The target is Immunity protein 51 from Chryseolinea.

Target sequence: MSLLSSTRYKFSFRPAYGSDKMLIEFITGAEREEFLPDFLDALKSFNPKLESTLDLWMNDEIQVNVNSDLGNFSLSKDIWGFAFAWADENQQCVKKISDLLAHDHRFEAVDHLDKV

Starting minibinder sequence: SRRRRRRLLEIARELYPPVENEEPSKVFKASISIVEREESGSIDLDPEEVRKIIFILRRALKDMLKSSDTTPEQKELAMILLQLL

Folding the sequences together gives this model.
């Protein structure tokens, strides 16, 4: 048993509600201060770079826009504990991010819970 | 503010019928119903189940705000419902 087998973050690669397009939802751990550095480190081979931060104040949400060799994508976090990564116009980018996270020891892919 | 919530609920009611399709309409309908029942005190569900339902609804509404498949009118309704839930 590796002591490094304890995951910090759980995520789901799933369709957005009412759409065929995929997004990444971070289920646990995104509140940790290490989350953004660890997320960017998992993607480091594609040179992620923070381009801008948007305050989506009406929904108490912060959005970070990222450039990378995989394309541009967004990462958001709100006060209700929801955190997402998405690129609605670049589904291959989202899929590749999911694949990279699934092979990183800090992250664990889980099934989504999208029942209403 | 109770006055603000009432105005938001009135706007949500006005927006709901014109944005109908299968999956988004189901979430909008459920969200409006939960808010109306909370306002009237008529929720007869276990509080933990209500919190779980609200969590699911918020997640769906957040997804819609990020999707290009969601119309501007649907996005406006989703933003209002997120403030009410």
């Amino acid at each position: 048993m590796s002591l490094l087998s304890s995951t910090r973050y759980k995520f789901s690669f799933r369709p957005a509600y009412g759409s065929d397009k995929m997004l990444i939802e971070f289920i646990t751990g995104a509140e940790r201060e290490e989350f953004l550095p660890d997320f960017l480190d998992a993607l480091k081979s594609f040179n992620p770079k923070l381009e801008s931060t948007l305050d989506l104040w009406m929904n108490d949400e912060i959005q970070v826009n990222v450039n990378s060799d995989l394309g541009n994508f967004s990462l958001s976090k709100d006060i209700w504990g929801f955190a997402f990564a998405w690129a609605d116009e670049n589904q291959q980018c989202v899929k590749k991010i999911s694949d990279l996270l699934a092979h990183d020891h800090r992250f664990e892919a889980v099934d989504h819970l999208d029942k209403v | 503010s109770r006055r603000r919530r009432r105005r938001l609920l009135e706007i949500a009611r006005e927006l709901y019928p014109p944005v109908e399709n299968e999956e988004p309409s189901k979430v909008f309908k459920a969200s409006i119903s939960i808010v109306e029942r909370e306002e009237s005190g008529s929720i007869d569900l276990d509080p933990e189940e209500v919190r779980k339902i609200i969590f699911i609804l918020r997640r769906a509404l957040k997804d819609m705000l990020k999707s290009s498949d969601t119309t501007p009118e649907q996005k406006e309704l989703a933003m209002i419902l997120l403030q009410l839930l």

All structures and outcomes below were computed rather than measured, so they are plausible but unverified predictions.

## Design 1: E23Y+P24M+D63E

The E23Y+P24M+D63E variant was predicted to bind far less strongly than the starting sequence, which remained the reference. Originally, binder E23 and P24 in helix 2 lay beside target Y17, with E23 hydrogen-bonding to it through the backbone. Binder D63 in helix 3 reached the same tyrosine and formed a salt bridge with target R14. The variant could not be placed reliably on the target, so no single substitution could be blamed.

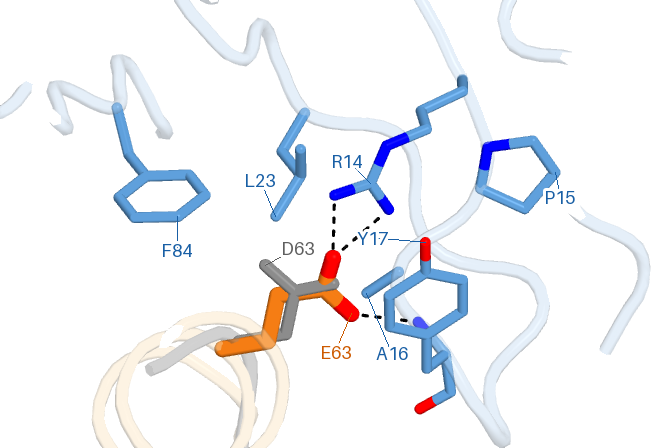
D63E near target R14, A16 and Y17, with the old side chain gray, the new one orange and target residues blue. These views use one predicted model apiece and draw its polar contacts as dashes; only those that persist from model to model count as bonds in the text.

## Design 2: V50A

With V50A, the binder was expected to bind about equally well. Neither valine nor alanine at this helix 3 position made lasting contact with the target, which probably explained the tolerance. The reference was unchanged.

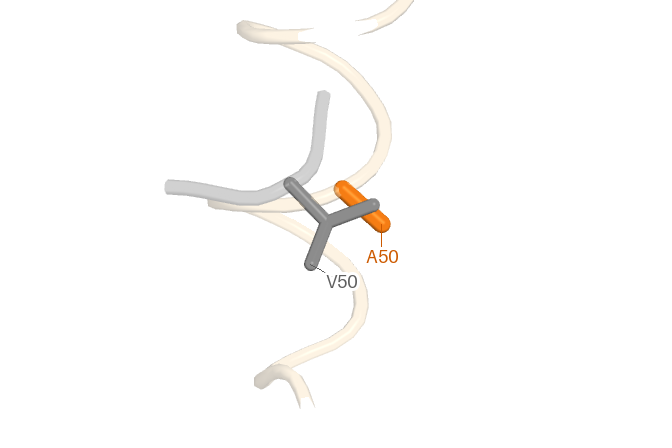
V50A, with no target residue close enough to be drawn.

## Design 3: I56V

Modelled with the target, the I56V variant seemed much the same as a binder. The isoleucine in helix 3 had no persistent target contact, and the valine only grazed target V116. Removing a methyl group here apparently mattered little, and the substitution was not kept.

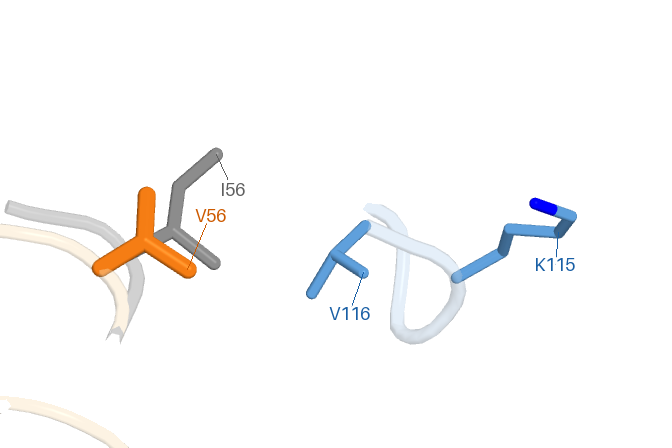
I56V with target K115 and V116.

## Design 4: D63A

Between D63A and the reference, the predicted advantage in binding went to the reference. Binder D63 had paired with target R14, rested against A16 and Y17, and hydrogen-bonded to the Y17 backbone. Alanine can supply neither the charge nor that side-chain hydrogen bond, and the variant had no dependable placement. The aspartate therefore appeared to help anchor helix 3 to this target loop.

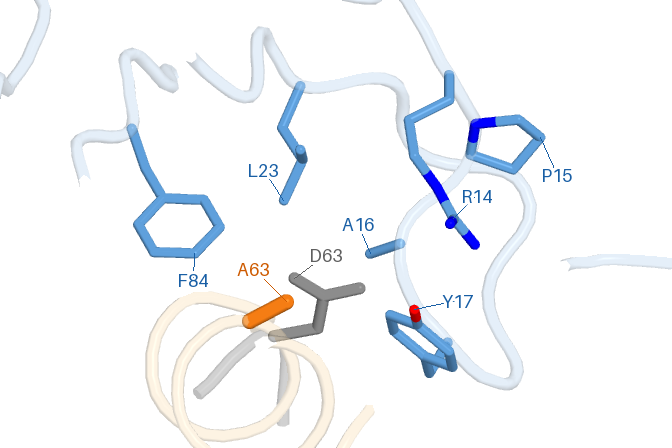
D63A with target R14, A16, Y17 and their neighbours.

## Design 5: P24L

Against the reference, P24L was predicted to make a better binder. Proline in helix 2 had only brushed target Y17, whereas leucine lay against it, plausibly covering more of the aromatic ring. Binder N21 also gained a hydrogen bond to the backbone of target G18, although binder M64 lost its contact with Y17. The P24L variant became the reference.

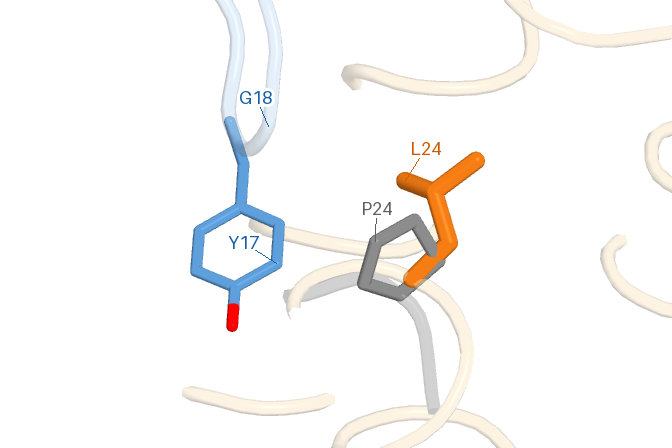
P24L beside target Y17 and G18.

## Design 6: F55A

The F55A variant was predicted to bind less strongly and was dropped. The phenylalanine in helix 3 had rested against target F82 and K115, while alanine made only glancing contact with F82 and V116. The position seemed to need a side chain long enough to cover F82.

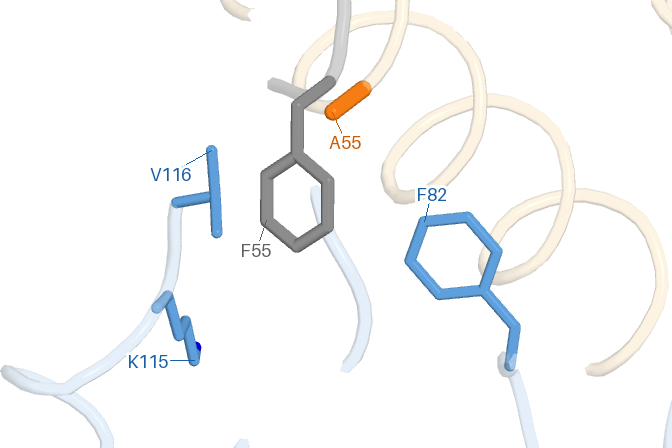
F55A with target F82, K115 and V116.

## Design 7: K52R+A60Y+D69M

With K52R+A60Y+D69M, the binder was expected to bind much worse. In helix 3, arginine at 52 lost the lysine's contact with target V116, and tyrosine at 60 met target Y17 as alanine had. In the following loop, methionine at 69 gave up the aspartate's hydrogen bond to target S19. Binder N21 also lost its bond to target G18. Lost polar contacts or added bulk could have contributed, but the effects were inseparable, and none of the substitutions was kept.

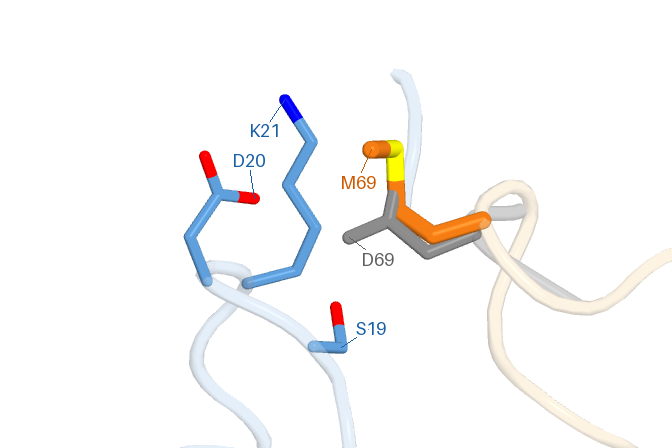
D69M with target S19, D20 and K21.

## Design 8: S67I

In the modelled complex, the S67I variant appeared to be a stronger binder. Serine in the loop after helix 3 had scarcely reached target S19. Isoleucine instead settled against target A16 and K21, where its branched hydrocarbon could plausibly cover the alanine methyl and the nonpolar stem of the lysine. The reference now became P24L+S67I.

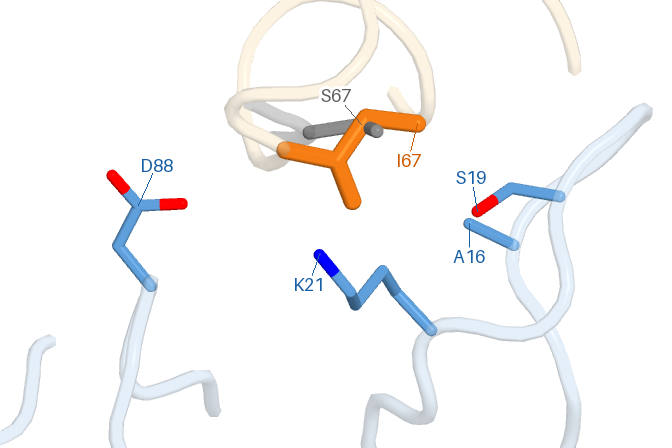
S67I with target A16, S19, K21 and D88.

## Design 9: A60W

Predicted binding favored the reference over A60W. Both alanine and tryptophan touched target Y17, but with tryptophan binder E23 lost its backbone hydrogen bond to that residue, and binder R59 and D63 lost contact with target D114 and L23, respectively. The large ring probably disturbed the fit around Y17, a reading also compatible with the A60Y-containing design.

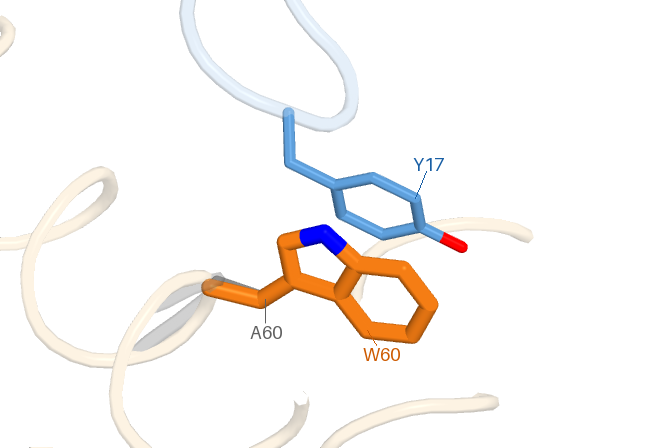
A60W beside target Y17.

## Design 10: F55R

F55R was predicted to leave binding about level with the reference. Arginine preserved the contact with target F82 and added a hydrogen bond to the backbone of target W80. Together with F55A, this suggested that reach mattered more than aromatic character, since arginine's long chain and flat tip can also lie against a ring. The reference stayed as it was.

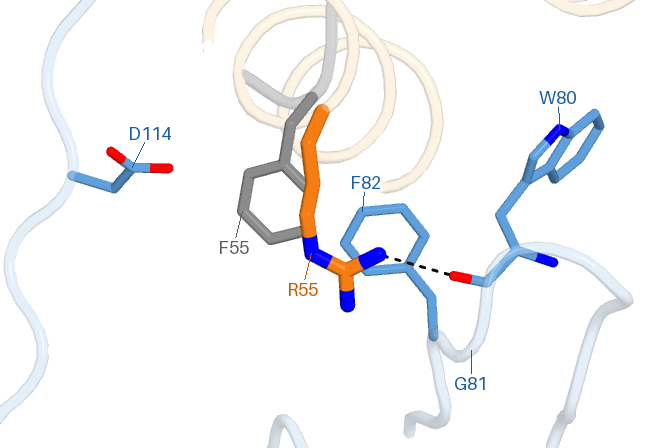
F55R with target W80, G81, F82 and D114.

## Design 11: I67N

The I67N variant was computed to bind far less strongly and was set aside. Asparagine still touched target A16 and formed a hydrogen bond to S19, but lacked the isoleucine's contact with K21. Contacts shifted elsewhere too, including loss of the salt bridge between binder R59 and target D114. With both serine and asparagine faring worse than isoleucine, nonpolar contact seemed more valuable here than hydrogen bonding.

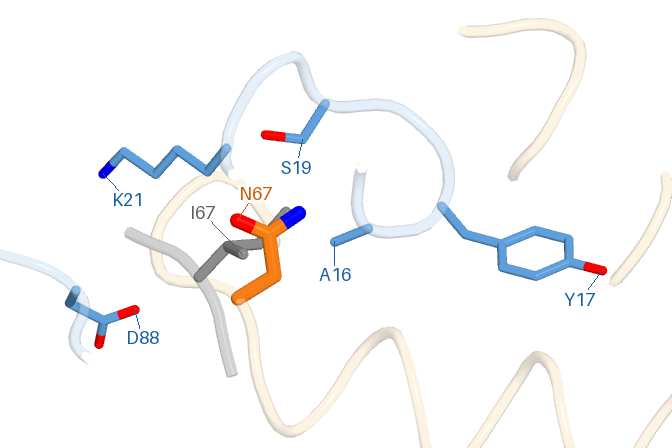
I67N with target A16, Y17, S19, K21 and D88.

## Design 12: N21E+E23N+S68K

Once N21E+E23N+S68K was introduced, the binder was expected to bind much worse. Glutamate at loop position 21 lost the hydrogen bond to the target G18 backbone. Asparagine at 23 kept its backbone bond to target Y17 but lost the glutamate's additional hydrogen bonding there and its contact with G18. Lysine at 68 gained a salt bridge with target E89. The losses around Y17 and G18 may have outweighed that gain, though no substitution was tested alone. The reference stood.

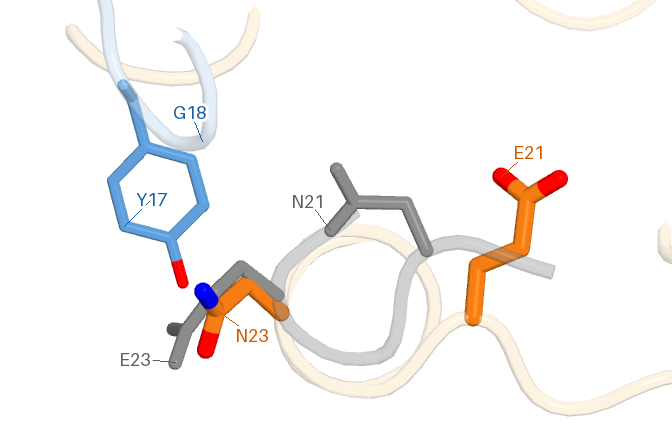
E23N and N21E near target Y17 and G18.

## Design 13: K66A

Modelled on the target, the K66A variant looked a much weaker binder and was not retained. Binder K66 in helix 3 had stretched across target F84 and W86 and formed a salt bridge with E61. Alanine still touched W86 and made a backbone hydrogen bond to it, but lost F84 and E61. Lysine probably suited this site by combining a hydrocarbon stem for the rings with a positive tip for the acid.

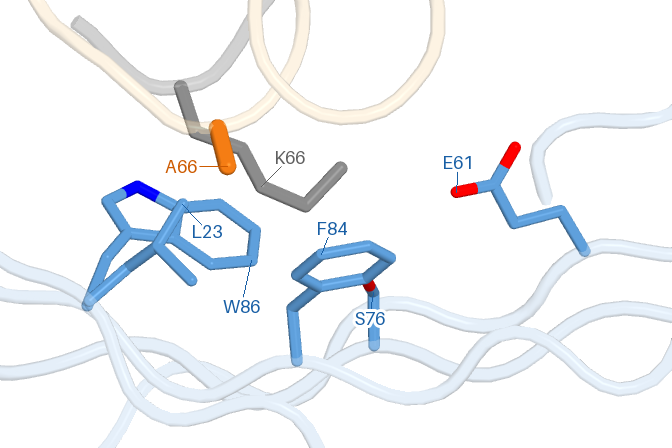
K66A with target E61, F84, W86 and their neighbours.

## Design 14: V27L+K62E+D69S

Comparing V27L+K62E+D69S with the reference, the predicted advantage lay heavily with the reference. Leucine at 27 in helix 2 maintained contact with target Y17. Binder K62 in helix 3 had formed salt bridges with target E61 and D78, and glutamate put a negative charge beside those same acids. Serine at 69 lost the aspartate's contacts with target S19 and K21. Charge repulsion at 62 was the most obvious explanation, but it was not isolated.

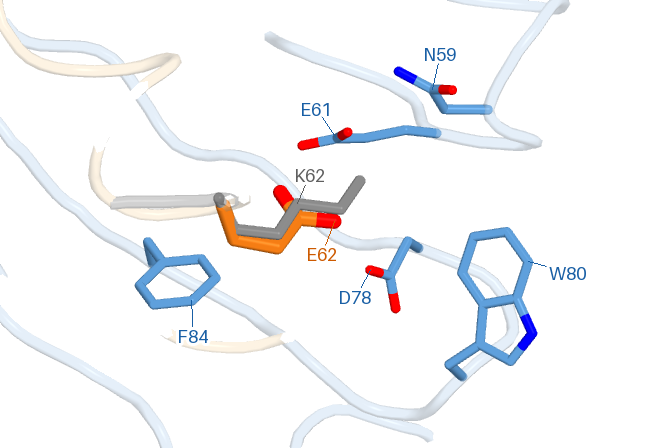
K62E with target E61, D78, W80 and F84.

## Design 15: R59H

Relative to the reference, R59H was predicted to give a far poorer binder and was rejected. Although close to the positive target R14, binder R59 in helix 3 had formed salt bridges with target E25 and D114, hydrogen-bonded to H112 and leaned on F82. Histidine kept F82 and hydrogen-bonded to E25, but lost the salt bridges and the H112 bond. Shorter and mostly uncharged, it probably could not replace arginine among these acids.

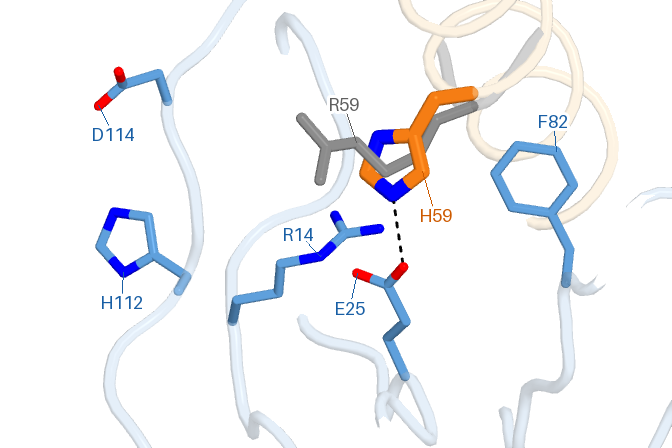
R59H with target R14, E25, F82, H112 and D114.

## Design 16: P17E+I34V+F55R

The P17E+I34V+F55R variant was predicted to bind more strongly, and it became the reference. Binder positions 17 in helix 1 and 34 in helix 2 had no sustained target contact before or after. R55 again lay against target F82 and hydrogen-bonded to the W80 backbone. Binder L24 and M64 regained contact with target Y17, while binder N21 lost target G18 and binder R59 lost target D114. F55R alone had been about neutral, so the gain seemed to depend on the other substitutions or on the combination. The contacts did not clearly explain it.

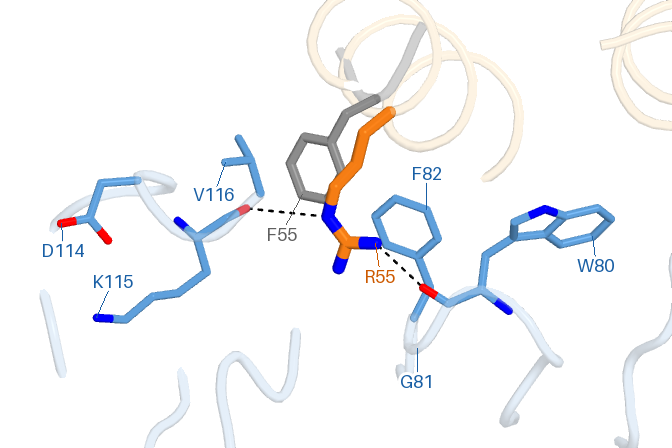
F55R with target W80, F82 and nearby residues.

## The resulting design

The best design overall carried P17E+P24L+I34V+F55R+S67I. It was predicted to bind far better than the starting sequence, with a confidently modelled interface.

Final sequence: SRRRRRRLLEIARELYEPVENEELSKVFKASISVVEREESGSIDLDPEEVRKIIRILRRALKDMLKISDTTPEQKELAMILLQLL

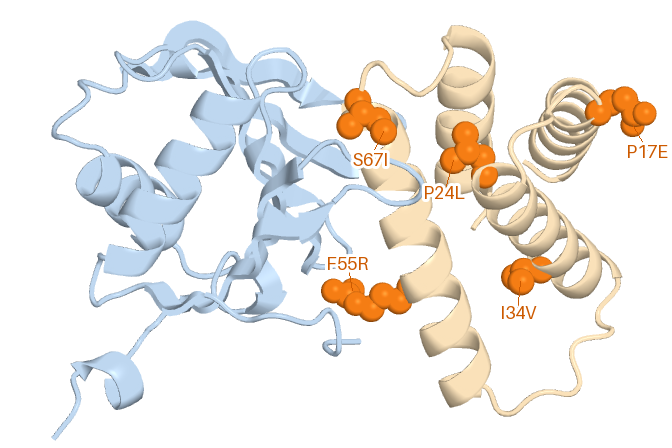
The final complex, with the target pale blue, the binder pale orange and the side chains that differ from the start as orange spheres.

## What the predictions favored

Around target Y17, the predictions favored nonpolar cover without crowding. Binder E23, L24, V27, A60 and M64 surrounded the tyrosine, with leucine preferred to proline at 24 and alanine to tryptophan at 60. Binder D63 tied this loop to target R14, and neither design that replaced it could be placed reliably. Further along, target A16 and K21 were best served by a hydrophobic residue at binder 67, with binder S68 and D69 making polar contacts nearby.

Across the target's strands, where aromatic residues lay among acids, the predictions favored long, positive side chains on helix 3. Binder R59 served target E25 and F82, K62 served E61, D78 and F84, and K66 served E61, F84 and W86. Binder R58 rested against target W80 and F82, and either phenylalanine or arginine at 55 could cover F82.

The predictions argued against alanine at binder 55, 63 or 66, histidine at 59, a large ring at 60 and small polar residues at 67. An acid at 62 and changes at 21, 23 or 69 also looked unfavorable, though only from combined substitutions. Trimming at 50 or 56 made little predicted difference, and an extra hydrogen bond or salt bridge did not by itself signal a better design.